The binder covers a patch of helix, strand and loop on a nuclear transport factor 2 family protein from Actinomycetes, where polar and charged side chains lie among hydrophobic ones. The binder is a nanobody, numbered sequentially along its chain rather than by an antibody scheme. All structures and binding outcomes here come from computer prediction, not measurement.

Target: MSDNVVSRFFELGAKEDLDGAWECFADDGVWILPEGDGPGTTLNKQEIREHIEKMNELSHQITAQGLEGVFEKPVFLTGGEQAVVEWSLRKIGGDVIERGIDLFTLRDGKILVKDVFRKA

Starting nanobody: QVQLVESGGGLVQAGGSLRLSCAASGIIFSTYNMAWYRQDPGKQRALVARIDTDGDTLYDDSVKGRFTISRDNAKNTVHLQMNSLKPEDTAVYYCNALRLRGMETYWGQGTQVTVSS

At the outset, the nanobody's framework and CDR loops surround target Q61 and Q65, CDR2 aspartates pair with target K91, and CDR3 reaches across hydrophobic residues to target E98 and R118. Each mutant is made from the running best, initially this design, and substitutions always refer to the binder.

Do L100I and R101K in CDR3 make the binder–target association less stable? No, predicted stability is about the same, and the starting design stays. Isoleucine rests on target L67, L89 and I97 just as leucine does. Lysine gives up arginine's salt bridge to target E98 and its hydrogen bond to the target K119 backbone, which suggests neither is essential.

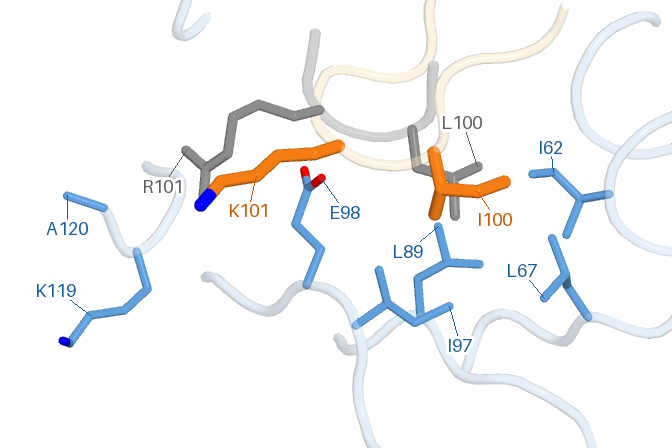
L100I and R101K near target L67, L89, I97 and E98, with old side chains gray, new ones orange and target residues blue. These views use one predicted model apiece and draw its polar contacts as dashes; only those that persist from model to model count as bonds in the text.

Are N33G in CDR1 and N96T in CDR3 likely to make the binder stickier? No, it is likely far less sticky, and no reliable pose emerges. Both asparagines hydrogen-bond to target Q65, and binder N96 also to target Q61. Glycine and threonine lack the amide that suits glutamine, a plausible cause, though their effects cannot be separated.

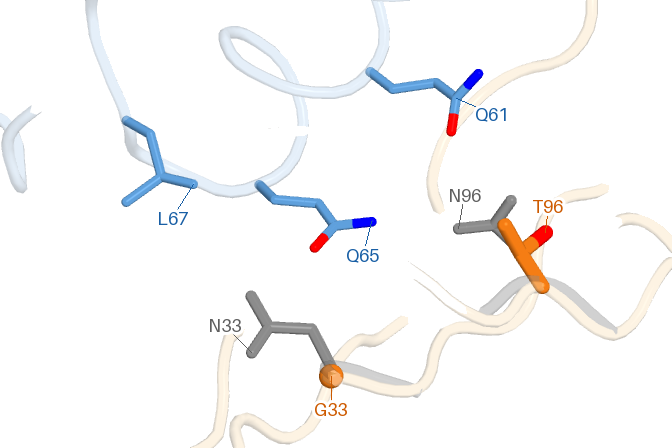
N96T and N33G laid onto the earlier pose, with target Q61, Q65 and L67.

If L58Y in CDR2 and G102I in CDR3 were made, would binding suffer? Yes, predicted binding would suffer greatly, with placement left uncertain. Binder L58 lies against target Q65, while binder G102 only grazes target E35, E98 and R118. Tyrosine may crowd the glutamine, or isoleucine may restrict a loop that needs to bend.

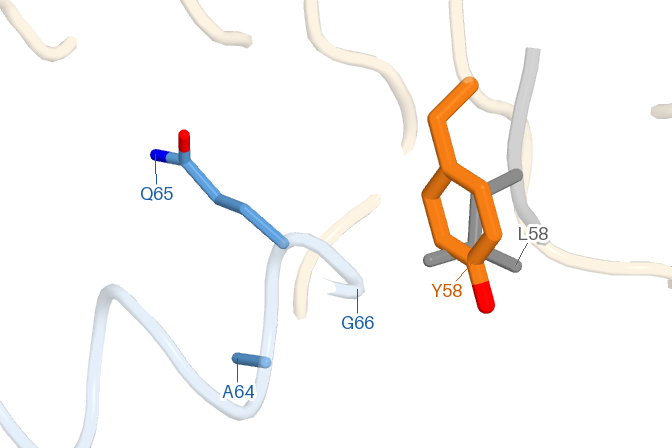
L58Y beside target A64, Q65 and G66.

Do L100I and R101F undermine what the running best does well? Yes, severely, by prediction. Isoleucine keeps the same hydrophobic partners, while phenylalanine lies against target E98 and R118 without arginine's polar bonds. Since L100I is tolerated alongside lysine, phenylalanine is the likelier culprit. Lysine loses those bonds too, however, so the contacts do not explain the drop.

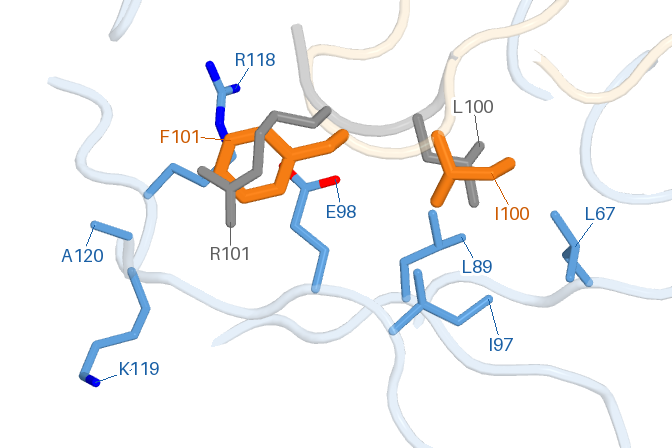
L100I and R101F with target L67, L89, I97, E98 and R118.

Do N96D and G102K in CDR3 hurt binding? Yes, they are predicted to hurt it badly. Aspartate still hydrogen-bonds to target Q61 and Q65, and lysine just brushes target R118, so lost bonds are not the explanation. Partly burying an acid among neutral amides could be costly, as could bringing a positive charge near arginine.

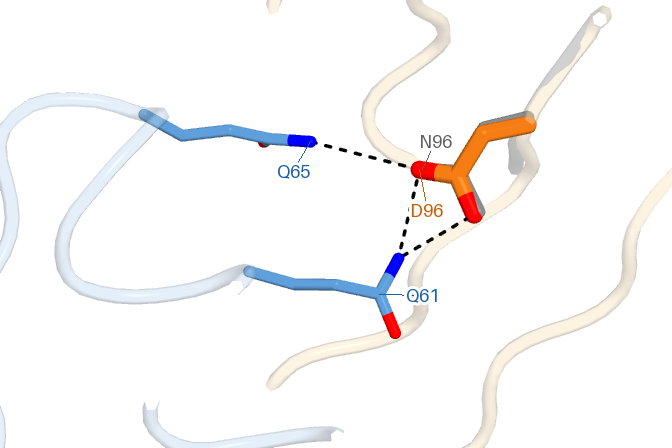
N96D with target Q61 and Q65.

Were the binder to carry D54E in CDR2 with G102E and M103R in CDR3, how would it fare? Likely better, and this mutant becomes the running best. Methionine lies on target M55 and L58. Arginine keeps the latter contact and adds a salt bridge to target E98, despite nearby target R118. Neither new glutamate makes a firm contact, and binder N33 loses its bond to target Q65. The bridge is the most visible gain, but credit belongs to the set.

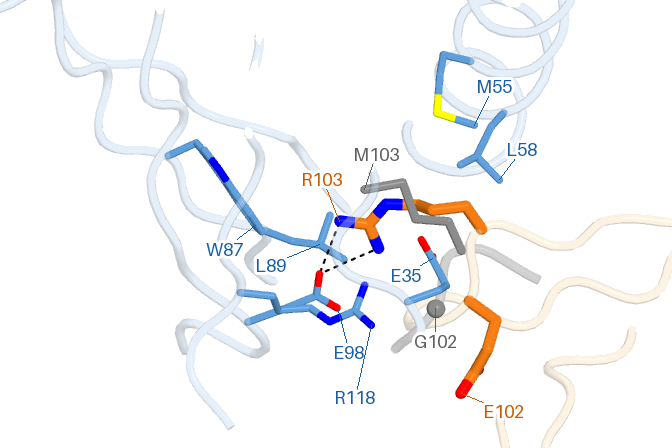
M103R and G102E with target E35, M55, L58, E98 and R118.

Do L58Y and N96T make the association less stable? Yes, it is predicted to be far less stable, with no dependable pose. Both alter residues that hold target Q65, binder L58 by packing and N96 by hydrogen bonding. Each has already appeared in a poor mutant, which suggests a sensitive region without convicting either.

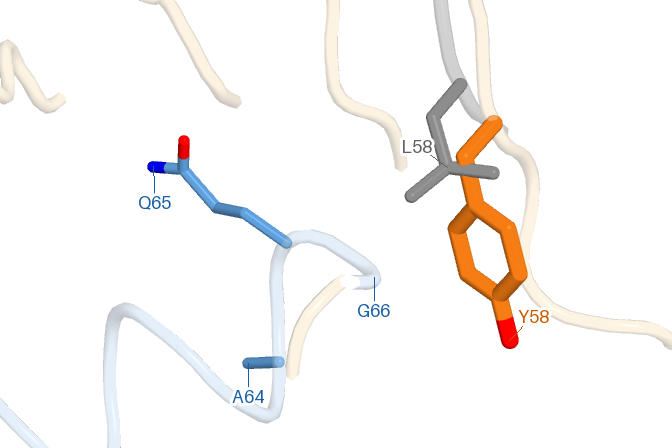
L58Y next to target A64, Q65 and G66.

Are R50K and D56N in CDR2, with T105I in CDR3, likely to make the binder stickier? No, likely much less sticky. Lysine preserves arginine's packing and backbone bond at target Q65, while asparagine loses a faint contact with target K91. Isoleucine trades threonine's hydrogen bond to target Q61 for packing on target E57, L58 and Q61. Binder N96 loses its bond to target Q65, and binder W107 leaves target Q61, so the added bulk may be disturbing its neighbors.

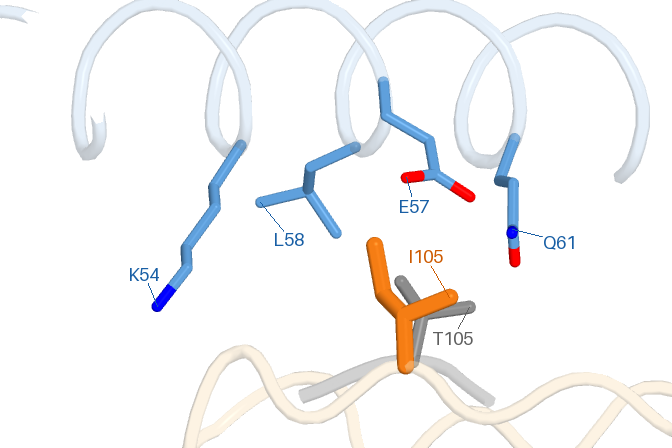
T105I with target K54, E57, L58 and Q61.

If R50K and R103K were made, would binding suffer? Yes, heavily in the prediction, although both keep their charge. Binder K50 still holds target Q65, but binder L58 slips off it. Binder K103 stays on target L58 and near target R118, yet no longer pairs with target E98. Arginine's longer reach and broad tip may matter at either position.

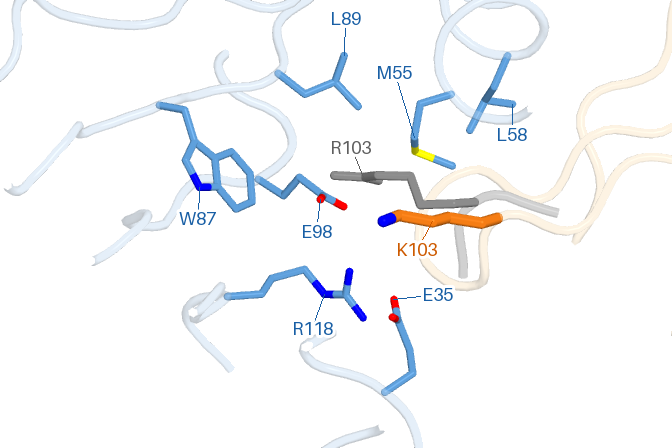
R103K with target L58, E98 and R118.

Do L100P and R103E in CDR3 undermine the running best? Yes, predicted binding is worse. Proline retains target L67 and L89 but loses leucine's contact with target I62. Glutamate packs on target M55 and L58 but cannot pair with the acidic target E98. Thinner hydrophobic cover and the missing bridge could both contribute.

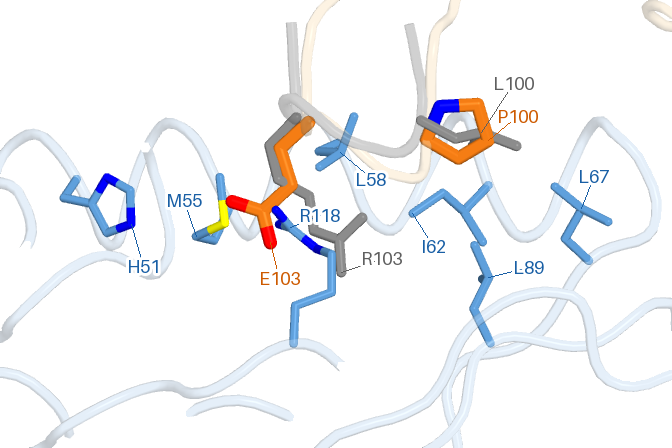
R103E and L100P with target M55, L58, I62, L67 and L89.

Do L58Q and R103G hurt binding? Yes, the expected loss is large, and the binder finds no convincing position. Glutamine puts a polar group where leucine packs on target Q65, and glycine removes the side chain that spans target L58 and E98. Two separate supports are probably weakened at once.

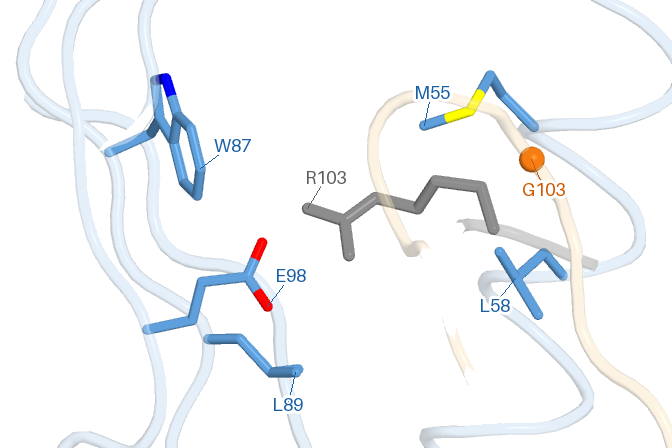
R103G with target M55, L58, W87, L89 and E98.

How would a binder carrying A35N in CDR1 and N96Y fare? Likely far worse. Alanine scarcely meets target Q65, whereas asparagine hydrogen-bonds to it. Tyrosine, though, replaces the bonds from binder N96 to both glutamines with packing on target Q61. Binder Y37 gains contact with target Q61, but binder L47, R50 and T105 each lose an interaction. The larger side chains seem to rearrange a closely fitted network.

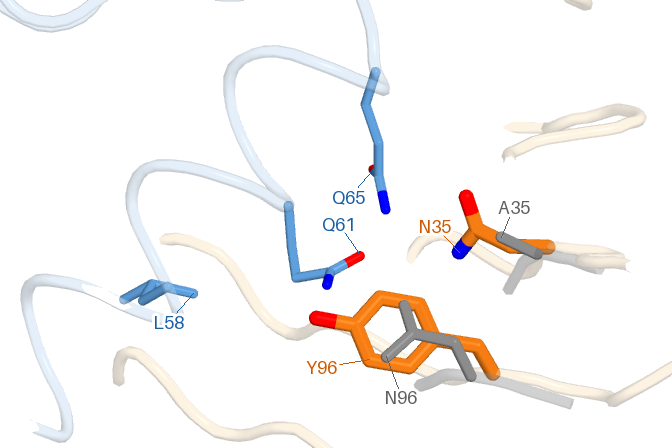
N96Y and A35N with target L58, Q61 and Q65.

Do A35P, L100I and R103H make the association less stable? Yes, much less stable by prediction, and the pose is unresolved. L100I has been tolerated before, so suspicion falls on the others. Proline could distort the binder strand near target Q65, and histidine, shorter and mostly neutral, is a poor replacement for arginine opposite target E98.

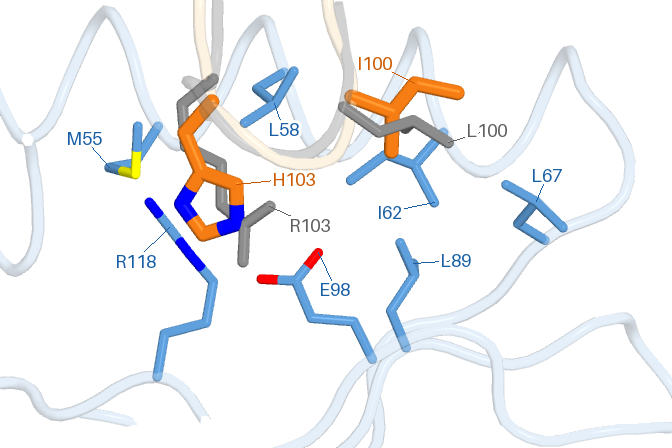
R103H and L100I with target L58, I62, L67, L89 and E98.

Are L98K, L100M and R103N in CDR3 likely to make the binder stickier? No, likely far less so, with no trustworthy pose. Lysine brings charge to a spot bordering target L58, Q61 and Q65. Methionine changes the shape presented to target I62, L67 and L89, and asparagine cannot form the bridge to target E98. Any of these could be responsible.

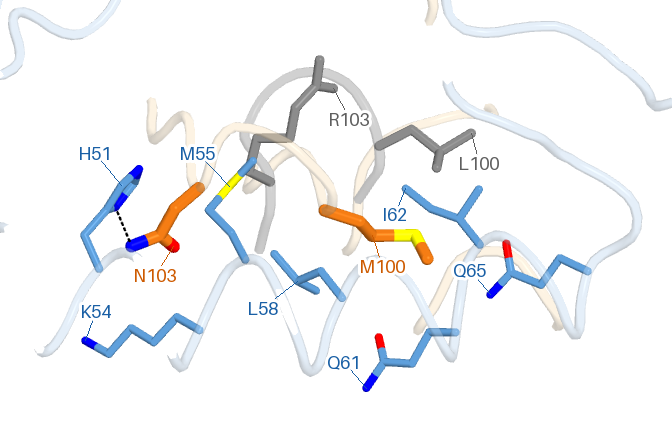
R103N and L100M with target M55, L58, Q61 and I62.

If T31D in CDR1 and T105A were made, would binding suffer? No, predicted binding would actually improve, and this mutant becomes the running best. Binder position 31 has no lasting target contact before or after. Alanine gives up threonine's hydrogen bond and packing at target Q61, leaving only a light touch there and on target L58. That bond appears dispensable, but the contacts do not explain the gain.

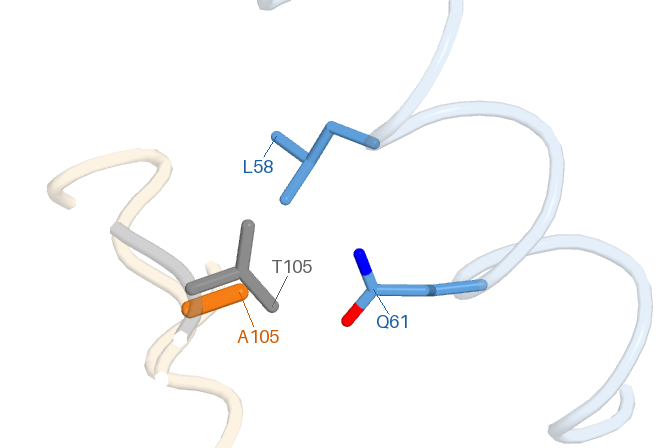
T105A with target L58 and Q61.

Do R99S and R101W in CDR3 undermine the running best? No, they are predicted to build on it, and both are carried forward. Binder position 99 stays clear of the target. Tryptophan keeps the backbone hydrogen bonds that arginine by now makes to target E98 and R118, packs on both, and removes a positive charge beside R118. Binder L98 also gains packing on target Q61, binder L100 on target I97, and binder E104 pairs with target K54. A broad, neutral ring may help the loop settle. The earlier phenylalanine lacks those backbone bonds and sits in a different sequence, so aromatic character alone seems insufficient.

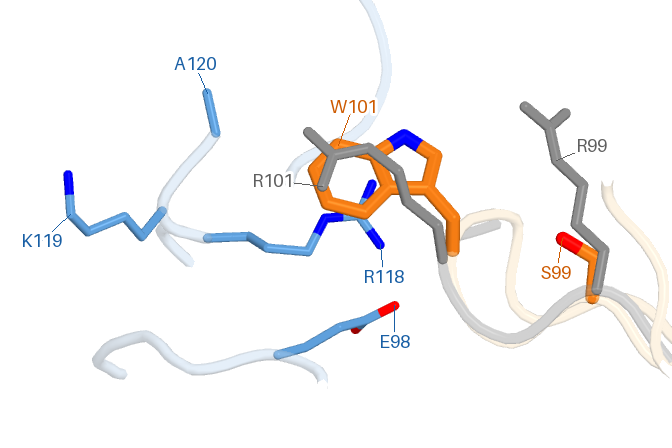
R101W and R99S with target E98, R118, K119 and A120.

Do A35V, R50H and R103T hurt binding? Yes, the predicted damage is severe, and no pose is secure. Valine adds bulk beside target Q65, histidine may not reach that residue's backbone as arginine does, and threonine cannot form the salt bridge to target E98. Their shares of the loss are unknown.

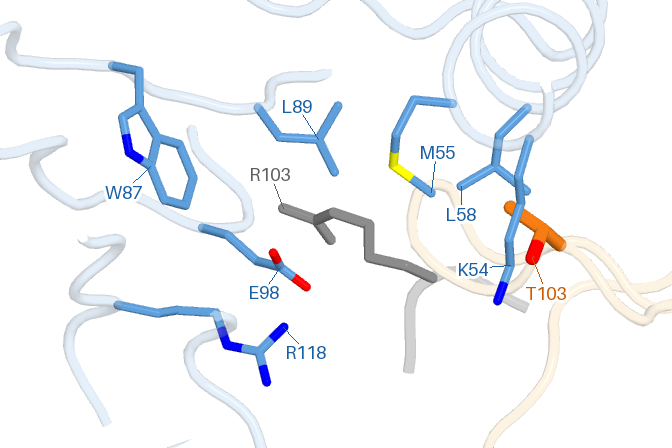
R103T laid onto the earlier pose, with target L58, E98 and R118.

The best design overall carries T31D, D54E, R99S, R101W, G102E, M103R and T105A. It is predicted to bind far better than the start, with a confidently modelled interface.

Final nanobody: QVQLVESGGGLVQAGGSLRLSCAASGIIFSDYNMAWYRQDPGKQRALVARIDTEGDTLYDDSVKGRFTISRDNAKNTVHLQMNSLKPEDTAVYYCNALSLWEREAYWGQGTQVTVSS

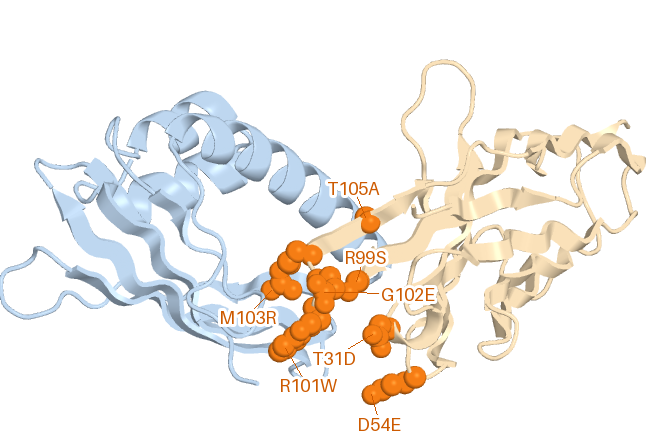
The whole final complex, with the target pale blue, the binder pale orange and side chains that differ from the start as orange spheres.

The predictions favor a close fit around target Q61 and Q65. Binder N96 offers a neutral amide to both, Y37 and R50 hydrogen-bond to Q65, L47 and L58 pack against it, and L98 and W107 lie on Q61. They also favor an aliphatic side chain at binder 100, with leucine covering target I62, L67, L89 and I97.

Around that center, the favored design has tryptophan at binder 101 against target E98 and R118, arginine at 103 paired with target E98, and a small residue at 105. Acids at binder 52, 54 and 56 meet target K91, and binder E104 meets target K54.

The predictions argue against enlarging or constraining binder A35, replacing binder R50, L58 or N96, or giving up R103 once it is in place, even for similar side chains. Because every mutant combines substitutions, these preferences are inferences from the pattern as a whole.